Q: What are the target and the starting binder?

A: The target is an anti-anti-sigma factor from Intrasporangiaceae: MAQWGGGLVTMTVHERDDGAVVRLGGRLDRRSAADVRAAVGDLLLEAGRPVLLDLEETVIGDSTALGLLVELRRRAQRHGTEVRVVAADDRTVRLLLRARLGALLAAPLRSPRAAERAALDDPALAGTA

The starting design is a 63-residue minibinder: PLDFDELPGSEVDDLIKELKGKEVTKDDIVRLYLAAYRETKDKRLAIATTEFVLFKFFGIVLN

Structure prediction before any mutation:
């Protein structure tokens, strides 16, 4: 288990068969995002495995936090792996869908229909041009 | 605009509000990047945040 964030964000990691689950607790915003980027980035490179974000106790605090999620996804794609959100409260899910980041949401976090709609919204808009 | 859950103002988010409804200039893009970089001290994060904001809120794709 790894923890950092100095009281703004905590991070714990545990292994699953399908990837490393990273639980973020607290506020993800401009003050914490760079540290989270470094720590999750290291996990993406070291294992060559998917990173599975548990955001159930995470508050998305500003646009920089959303930019962080975009950067993590891009970094995973560059290295042949992925980042997915596997747990989040309803408010966070709604925010991600409105920000056109629905492709980050894993099944079974949402129904197959919701995940399908999110994927249709995201591939054209989420940063490939 | 996005309805962030009780978000306090950040310099990036304040710029989004300032620019909404206006034509975004190259100087505005630099302002967005500098705001994101100043707040995080992370170049990659600042680039990604700027590109996300431009795409999501203003329909602009940078190359």
């Amino acid at each position: 288990m790894a923890q950092w964030g100095g009281g703004l964000v905590t991070m714990t990691v545990h292994e699953r068969d399908d990837g490393a689950v990273v639980r973020l607790g607290g506020r993800l915003d401009r003050r914490s995002a760079a540290d989270v980027r470094a720590a999750v980035g290291d996990l993406l490179l070291e294992a060559g495995r998917p990173v599975l974000l548990d955001l159930e106790e995470t508050v998305i605090g500003d646009s920089t936090a959303l930019g962080l999620l975009v950067e993590l996804r891009r970094r995973a794609q560059r290295h042949g792996t992925e980042v997915r959100v596997v747990a989040a409260d309803d408010r966070t899910v709604r925010l991600l869908l409105r920000a056109r980041l629905g492709a980050l949401l894993a099944a079974p976090l949402r129904s197959p229909r919701a995940a399908e709609r999110a994927a249709l919204d995201d591939p054209a808009l989420a940063g490939t041009a | 605009p996005l309805d962030f859950d009780e978000l306090p103002g950040s310099e990036v988010d304040d710029l989004i509000k300032e620019l909404k409804g206006k034509e975004v200039t190259k100087d505005d893009i630099v302002r967005l990047y500098l705001a994101a970089y100043r707040e995080t001290k992370d170049k990659r994060l600042a680039i990604a945040t700027t590109e996300f904001v431009l795409f999501k809120f203003f329909g602009i794709v940078l190359n």

Q: What does the site look like?

A: The target offers a helical surface with hydrophobic residues such as Leu66, Leu68, Val70, Leu95 and Leu101, a loop running from Val59 to Asp62, and many arginines, including Arg27, Arg30, Arg31, Arg37 and Arg74. The binder meets it with its N-terminal loop and parts of three helices. All structures and effects described here come from computation, not experiment.

Q: What does Asp42Leu/Glu51Leu do to the starting design?

A: The modelled interaction gets much weaker, with no reliable pose. Asp42, in the loop before the binder's third helix, forms a salt bridge with target Arg37, and Glu51, within that helix, forms one with target Arg74. Leucine can make neither, which probably explains the loss.

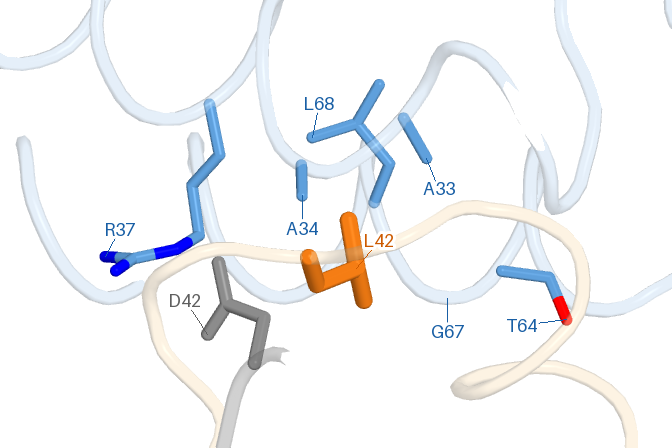
Asp42Leu laid onto the earlier pose near target Ala34 and Arg37, with the old side chain gray, the new one orange and target residues blue. In every panel, a dashed line is a polar contact in that particular model; only those that persist from model to model count as bonds in the text.

Q: What about Ser10Arg/Arg44Tyr?

A: It is predicted to bind far worse. Ser10, in the binder's N-terminal loop, rests against target Arg30, whereas arginine finds no stable contact, perhaps through charge repulsion. In the third helix, Tyr44 keeps the contact with target Arg37 but loses target Glu71. Binder Glu39 also loses its salt bridge to Arg30.

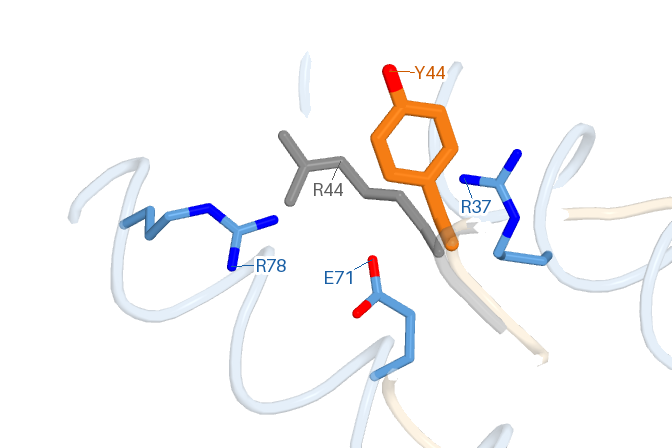
Arg44Tyr with target Arg37, Glu71 and Arg78.

Q: And Asp5Trp/Glu39Ile?

A: The pair comes out far behind in the prediction, and its placement is uncertain. Asp5 has no consistent target contact in the starting design. Glu39, in the second helix, pairs with target Arg30, so removing that charge is the more evident suspect.

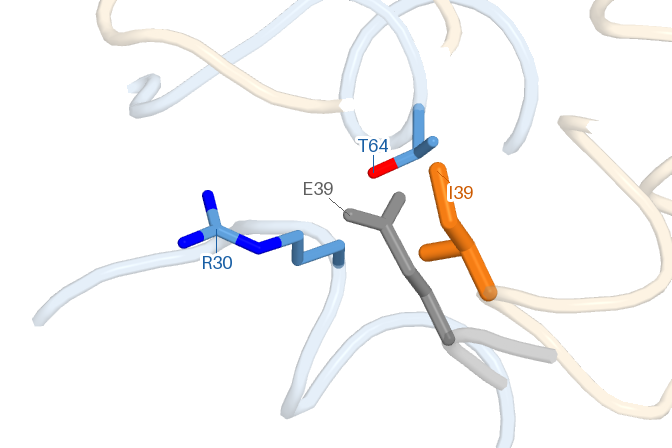
Glu39Ile with target Arg30 and Thr64.

Q: How does Phe4Thr/Asp42Leu fare?

A: It is expected to be a much weaker binder. Phe4 lies against target Asp62 and Ser63, which the smaller threonine no longer reaches. Leu42 touches target Ala34 but gives up Arg37. Binder Glu39 gains a hydrogen bond to target Thr64 while losing its salt bridge to Arg30.

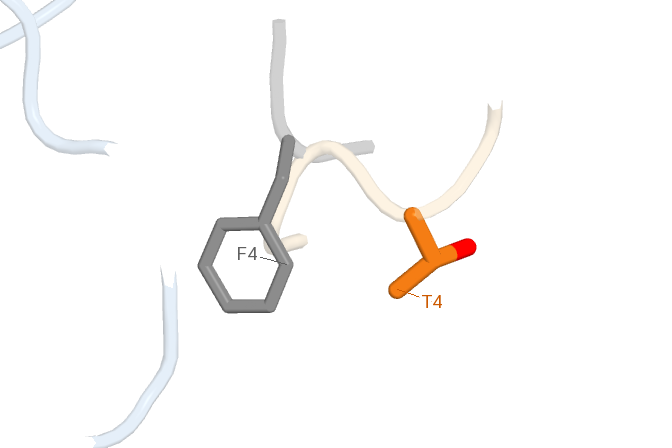
Phe4Thr, with the old binder laid onto the new pose and no target residue close enough to draw.

Q: What happens with Thr40Trp/Thr49Leu?

A: This step is predicted to be strongly deleterious and yields no trustworthy pose. Thr40, in the second helix, sits against target Arg30, while Thr49, in the third, grazes target Ser63, Thr64 and Gly67. Both replacements are larger and may not fit.

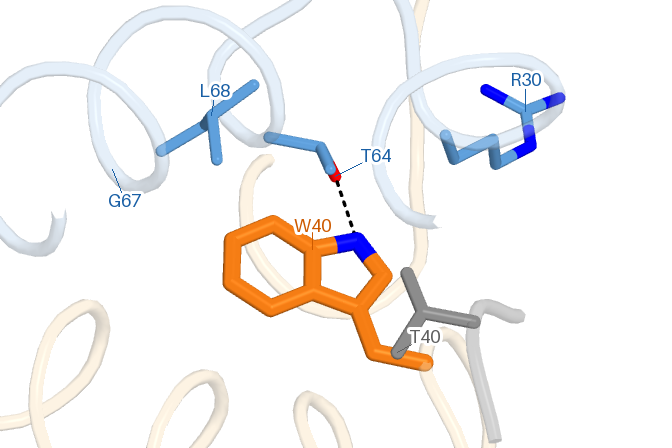
Thr40Trp with target Arg30, Thr64, Gly67 and Leu68.

Q: What is the effect of Leu2Ile/Asp42Asn?

A: The modelled interaction weakens sharply. The binder's residue 2 shifts from target Leu95 to Ala99. Asn42 still touches target Arg37 but cannot form the salt bridge, and binder Arg44 now sits near that positive charge. Since asparagine resembles aspartate in shape, the charge may be what matters at 42, though Leu2Ile could contribute.

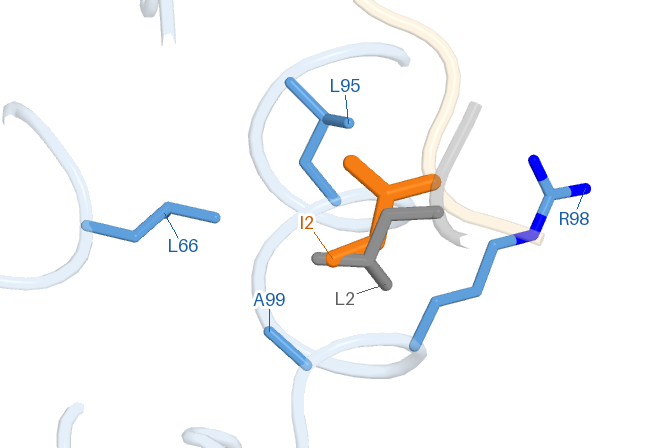
Leu2Ile with target Leu66, Leu95, Arg98 and Ala99.

Q: And Ser10Tyr/Phe55Val?

A: It is predicted to bind worse. Tyr10 loses serine's contact with target Arg30, and binder Glu39 again loses its salt bridge there. Neither side chain at 55, in the third helix, contacts the target consistently. As with arginine, a large residue at 10 may disturb the arrangement around Arg30.

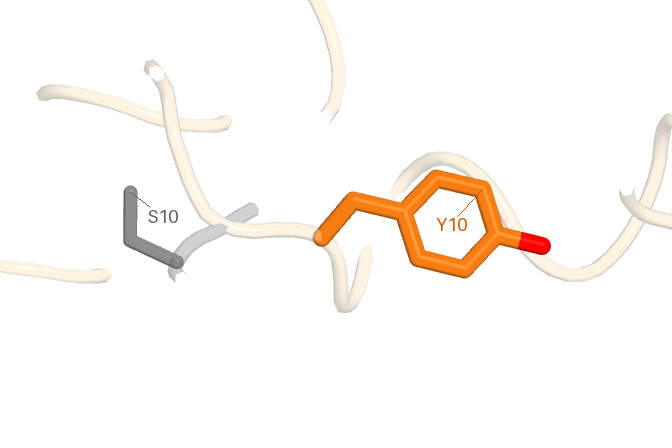
Ser10Tyr, with the old binder laid onto the new pose and no target residue within drawing range.

Q: What does Asp5Ala/Thr49Phe give?

A: A variant that falls far behind in the prediction, without a dependable pose. Asp5 has no regular contact to lose at this stage. Phe49 puts a ring where threonine just brushes the target helix around Gly67, so crowding is plausible, as it is for leucine.

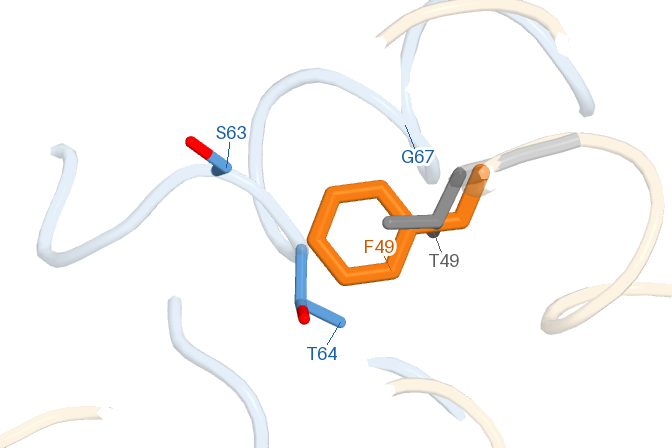
Thr49Phe laid onto the earlier pose, with target Ser63, Thr64 and Gly67.

Q: How about Leu7Phe/Leu45Ile?

A: The modelled interaction gets stronger, making this the best design so far. In the N-terminal loop, Leu7 only skims target Arg27, whereas Phe7 lies against target Ile60, Gly61, Asp62, Ser63 and Leu95. In the third helix, Ile45 keeps target Ala33, Ala34 and Leu68 and trades Thr64 for Arg37. The backbone of binder Gly9 also gains a hydrogen bond to target Arg30. The ring's broad coverage may help, but the two mutations cannot be separated. Both carry forward.

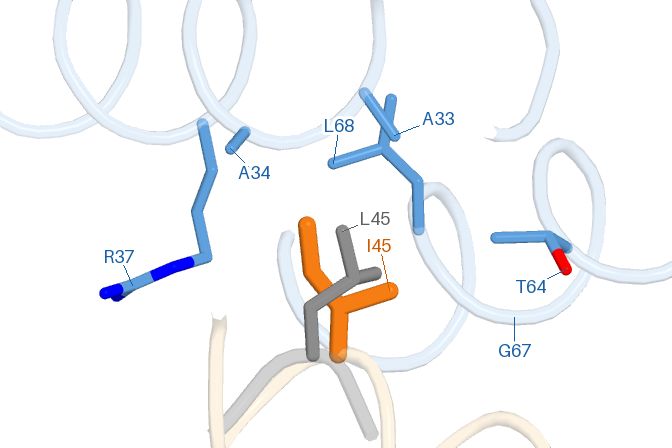
Leu45Ile with target Ala33, Ala34, Arg37, Thr64 and Leu68.

Q: What does Pro8Asp/Ile16Gln do on that background?

A: It is predicted to bind better. Pro8 has no lasting target contact, but Asp8 forms salt bridges with target Arg27, Arg30 and Arg31, despite the nearby target Asp29. Gln16, in the first helix, drops isoleucine's faint contact with target Ser63. An acid in an arginine cluster is the likelier source of the gain, though it is not isolated. Both mutations join the best design so far, on which the next step builds.

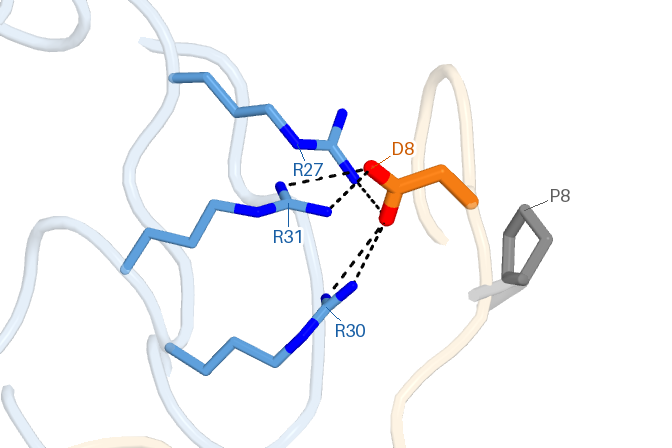
Pro8Asp with target Arg27, Arg30 and Arg31.

Q: What about Phe52Trp/Val53Arg?

A: The result is expected to be a far weaker binder. In the third helix, Trp52 keeps phenylalanine's contacts with target Ser63, Leu66, Ala99 and Leu101 and adds a hydrogen bond to the Ala99 backbone. Arg53 hydrogen-bonds to Ser63, which valine only grazes. However, binder Gly9 and Asp13 each lose a hydrogen bond, so the added bulk may displace existing interactions.

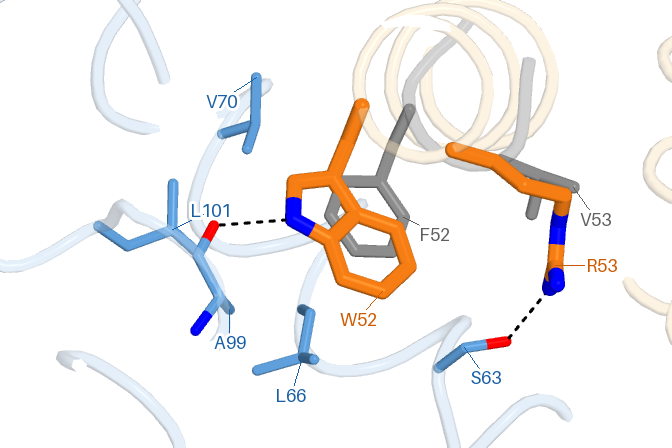
Phe52Trp/Val53Arg with target Ser63, Leu66, Ala99 and Leu101.

Q: And Arg44Leu/Phe57Ile?

A: It is predicted to be highly deleterious. Leu44 still lies against target Arg37 and Glu71, and Ile57 loses only a light touch on target Ser63. Elsewhere, binder Phe55 leaves target Arg100, and binder Lys56 loses its hydrogen bond to the backbone of target Arg98. The mutated residues' own contacts do not explain so large a drop.

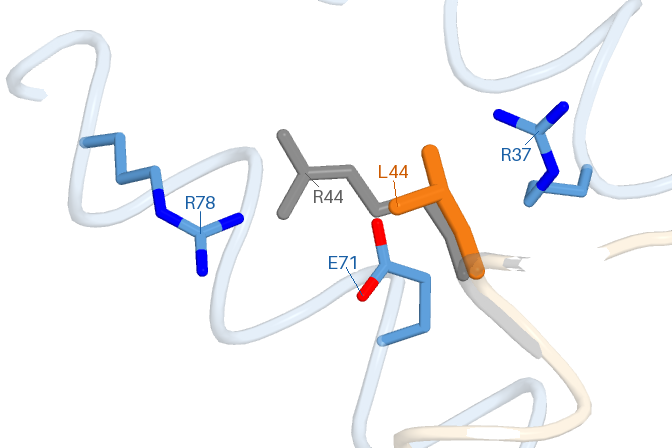
Arg44Leu with target Arg37, Glu71 and Arg78.

Q: How does Arg44Glu/Lys56Gln compare?

A: It is predicted to be neutral and is not kept. Glu44 retains the contacts with target Arg37 and Glu71, exchanging a like-charge neighbor at target Arg78 for one at Glu71. Gln56 preserves the hydrogen bond to the backbone of target Arg98 but leaves Ala99. Neither binder position seems to require a positive charge.

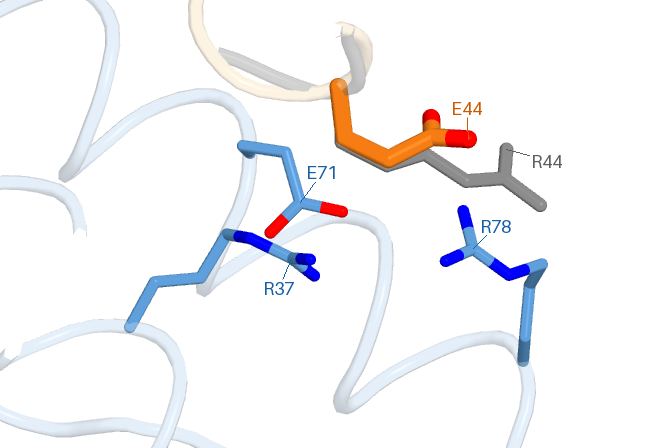
Arg44Glu with target Arg37, Glu71 and Arg78.

Q: What follows from Asp13Pro/Glu39Lys?

A: The modelled interaction becomes far weaker, and no convincing pose emerges. Asp13, in the first helix, hydrogen-bonds to target Ser63, including its backbone. Proline cannot reproduce that and may distort the helix. Lys39 replaces the acidic partner of target Arg30 with a like charge. Either could be responsible.

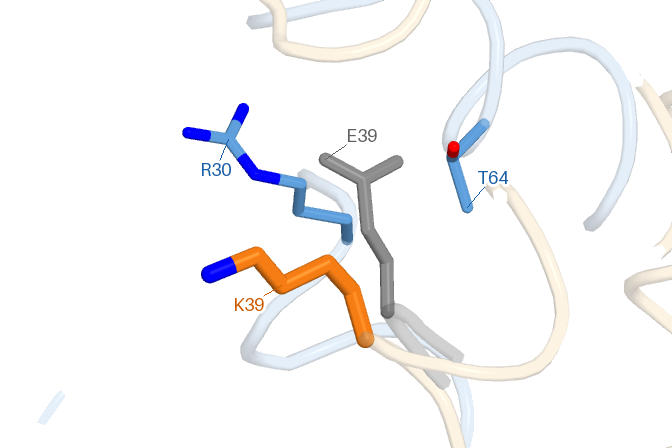
Glu39Lys with target Arg30 and Thr64.

Q: And Asp5Pro/Asp13Ala?

A: This pair comes out behind in the prediction. In the best design so far, Asp5 does engage the target, with a salt bridge to Arg91, a backbone hydrogen bond to Arg27 and contact with Val59. Pro5 loses these, and Ala13 loses the hydrogen bonds to target Ser63. New bonds, from binder Glu6 to target Arg98 and binder Gln16 to Ser63 among them, apparently fail to compensate.

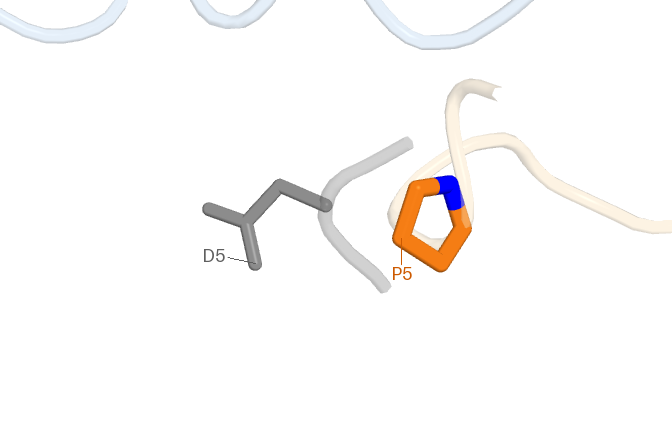
Asp5Pro, with the old binder laid onto the new pose and no target residue near enough to show.

Q: What does Leu2Pro/Glu23Lys change?

A: Predicted binding stays about the same, and the pair is not adopted. Pro2 gives up leucine's contacts with target Leu95, Arg98 and Ala99, suggesting that the binder's tip contributes little. Position 23, in a loop, has no persistent target contact with either charge.

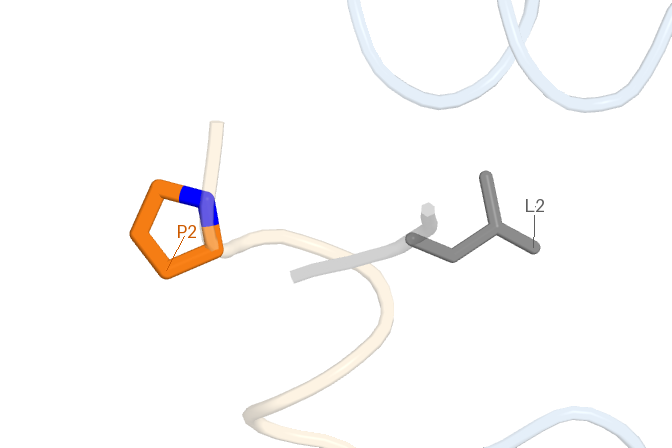
Leu2Pro, with the old binder laid onto the new pose and no target residue close enough to appear.

Q: What about Ser10Asp/Ile45Ser?

A: It is predicted to bind much worse, with no well-defined pose. Serine at 45 removes the hydrophobic bulk that meets target Ala33, Ala34, Arg37 and Leu68. Aspartate at 10 might seem suited to target Arg30, but binder Asp8 and Glu39 already pair with that residue. Which mutation matters more is unresolved.

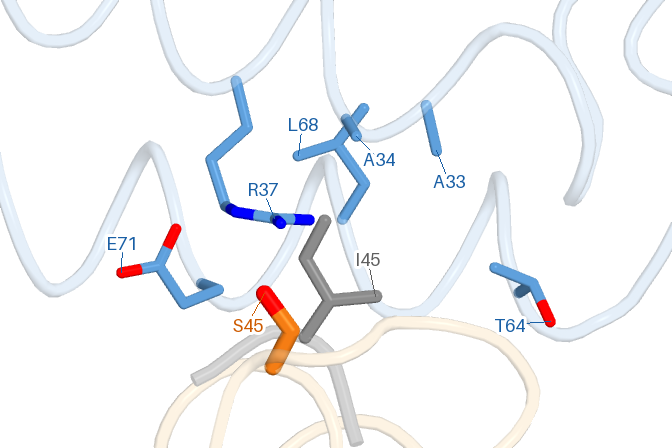
Ile45Ser with target Ala33, Ala34, Arg37 and Leu68.

Q: And Ile45Val/Ile47Phe?

A: It comes out level in the prediction, leaving the best design so far unchanged. Val45 holds target Ala33 and Arg37 but no longer reaches Ala34 or Leu68. Phe47, also in the third helix, only brushes target Arg74, as isoleucine does. A smaller side chain at 45 seems tolerable if it stays hydrophobic.

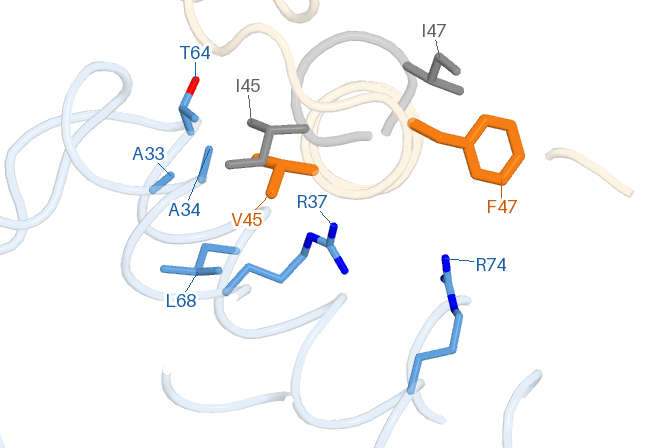
Ile45Val/Ile47Phe with target Ala33, Arg37, Leu68 and Arg74.

Q: How does Asp13His/Phe52Thr fare?

A: It is expected to be a much weaker binder. His13 loses the hydrogen bonds to target Ser63. Thr52 only skims target Leu66, Gly67 and Val70, where phenylalanine reaches Ala99 and Leu101. Binder Phe4 also leaves target Leu95. Lost hydrogen bonds and an underfilled hydrophobic patch probably both contribute.

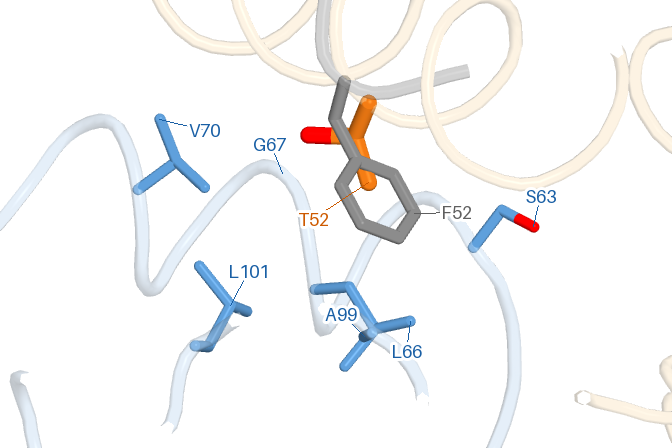
Phe52Thr with target Ser63, Leu66, Val70, Ala99 and Leu101.

Q: Which design is best overall?

A: The one carrying Leu7Phe/Pro8Asp/Ile16Gln/Leu45Ile. It has a confidently modelled interface and is predicted to bind far better than the start. In this complex, binder Phe4 rather than Phe7 covers target Ile60 to Ser63 and Leu95, so the role of Phe7 remains uncertain.

Its sequence is: PLDFDEFDGSEVDDLQKELKGKEVTKDDIVRLYLAAYRETKDKRIAIATTEFVLFKFFGIVLN

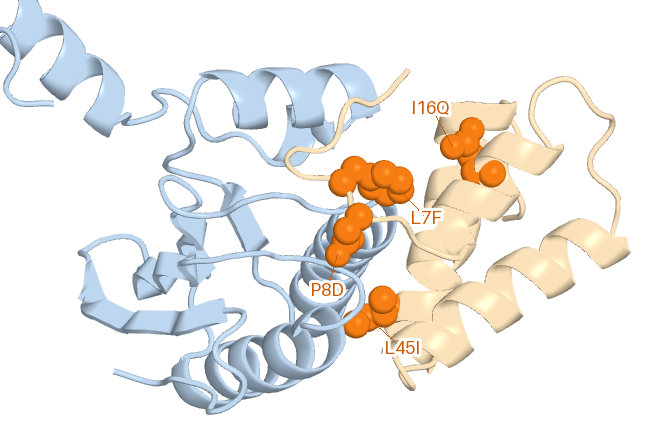
The whole final complex, with the target pale blue, the binder pale orange and side chains that differ from the start as orange spheres.

Q: What does this target want from a binder?

A: The predictions favor acids facing its arginines: binder Asp8 at target Arg27, Arg30 and Arg31, Glu39 at Arg30, Asp42 at Arg37, Glu51 at Arg74 and Asp5 at Arg91. They also favor binder Asp13 hydrogen-bonding to target Ser63. For packing, they favor phenylalanine at binder position 4 by the target's Ile60 loop, phenylalanine at 52 against target Leu66, Ala99 and Leu101, and an aliphatic residue such as isoleucine or valine at 45.

Because mutations come in pairs, each preference is an inference. With that caution, the predictions argue against removing or reversing those acidic charges, adding bulk at binder positions 10, 40, 49 or 53, resizing Phe52, and making position 45 small and polar.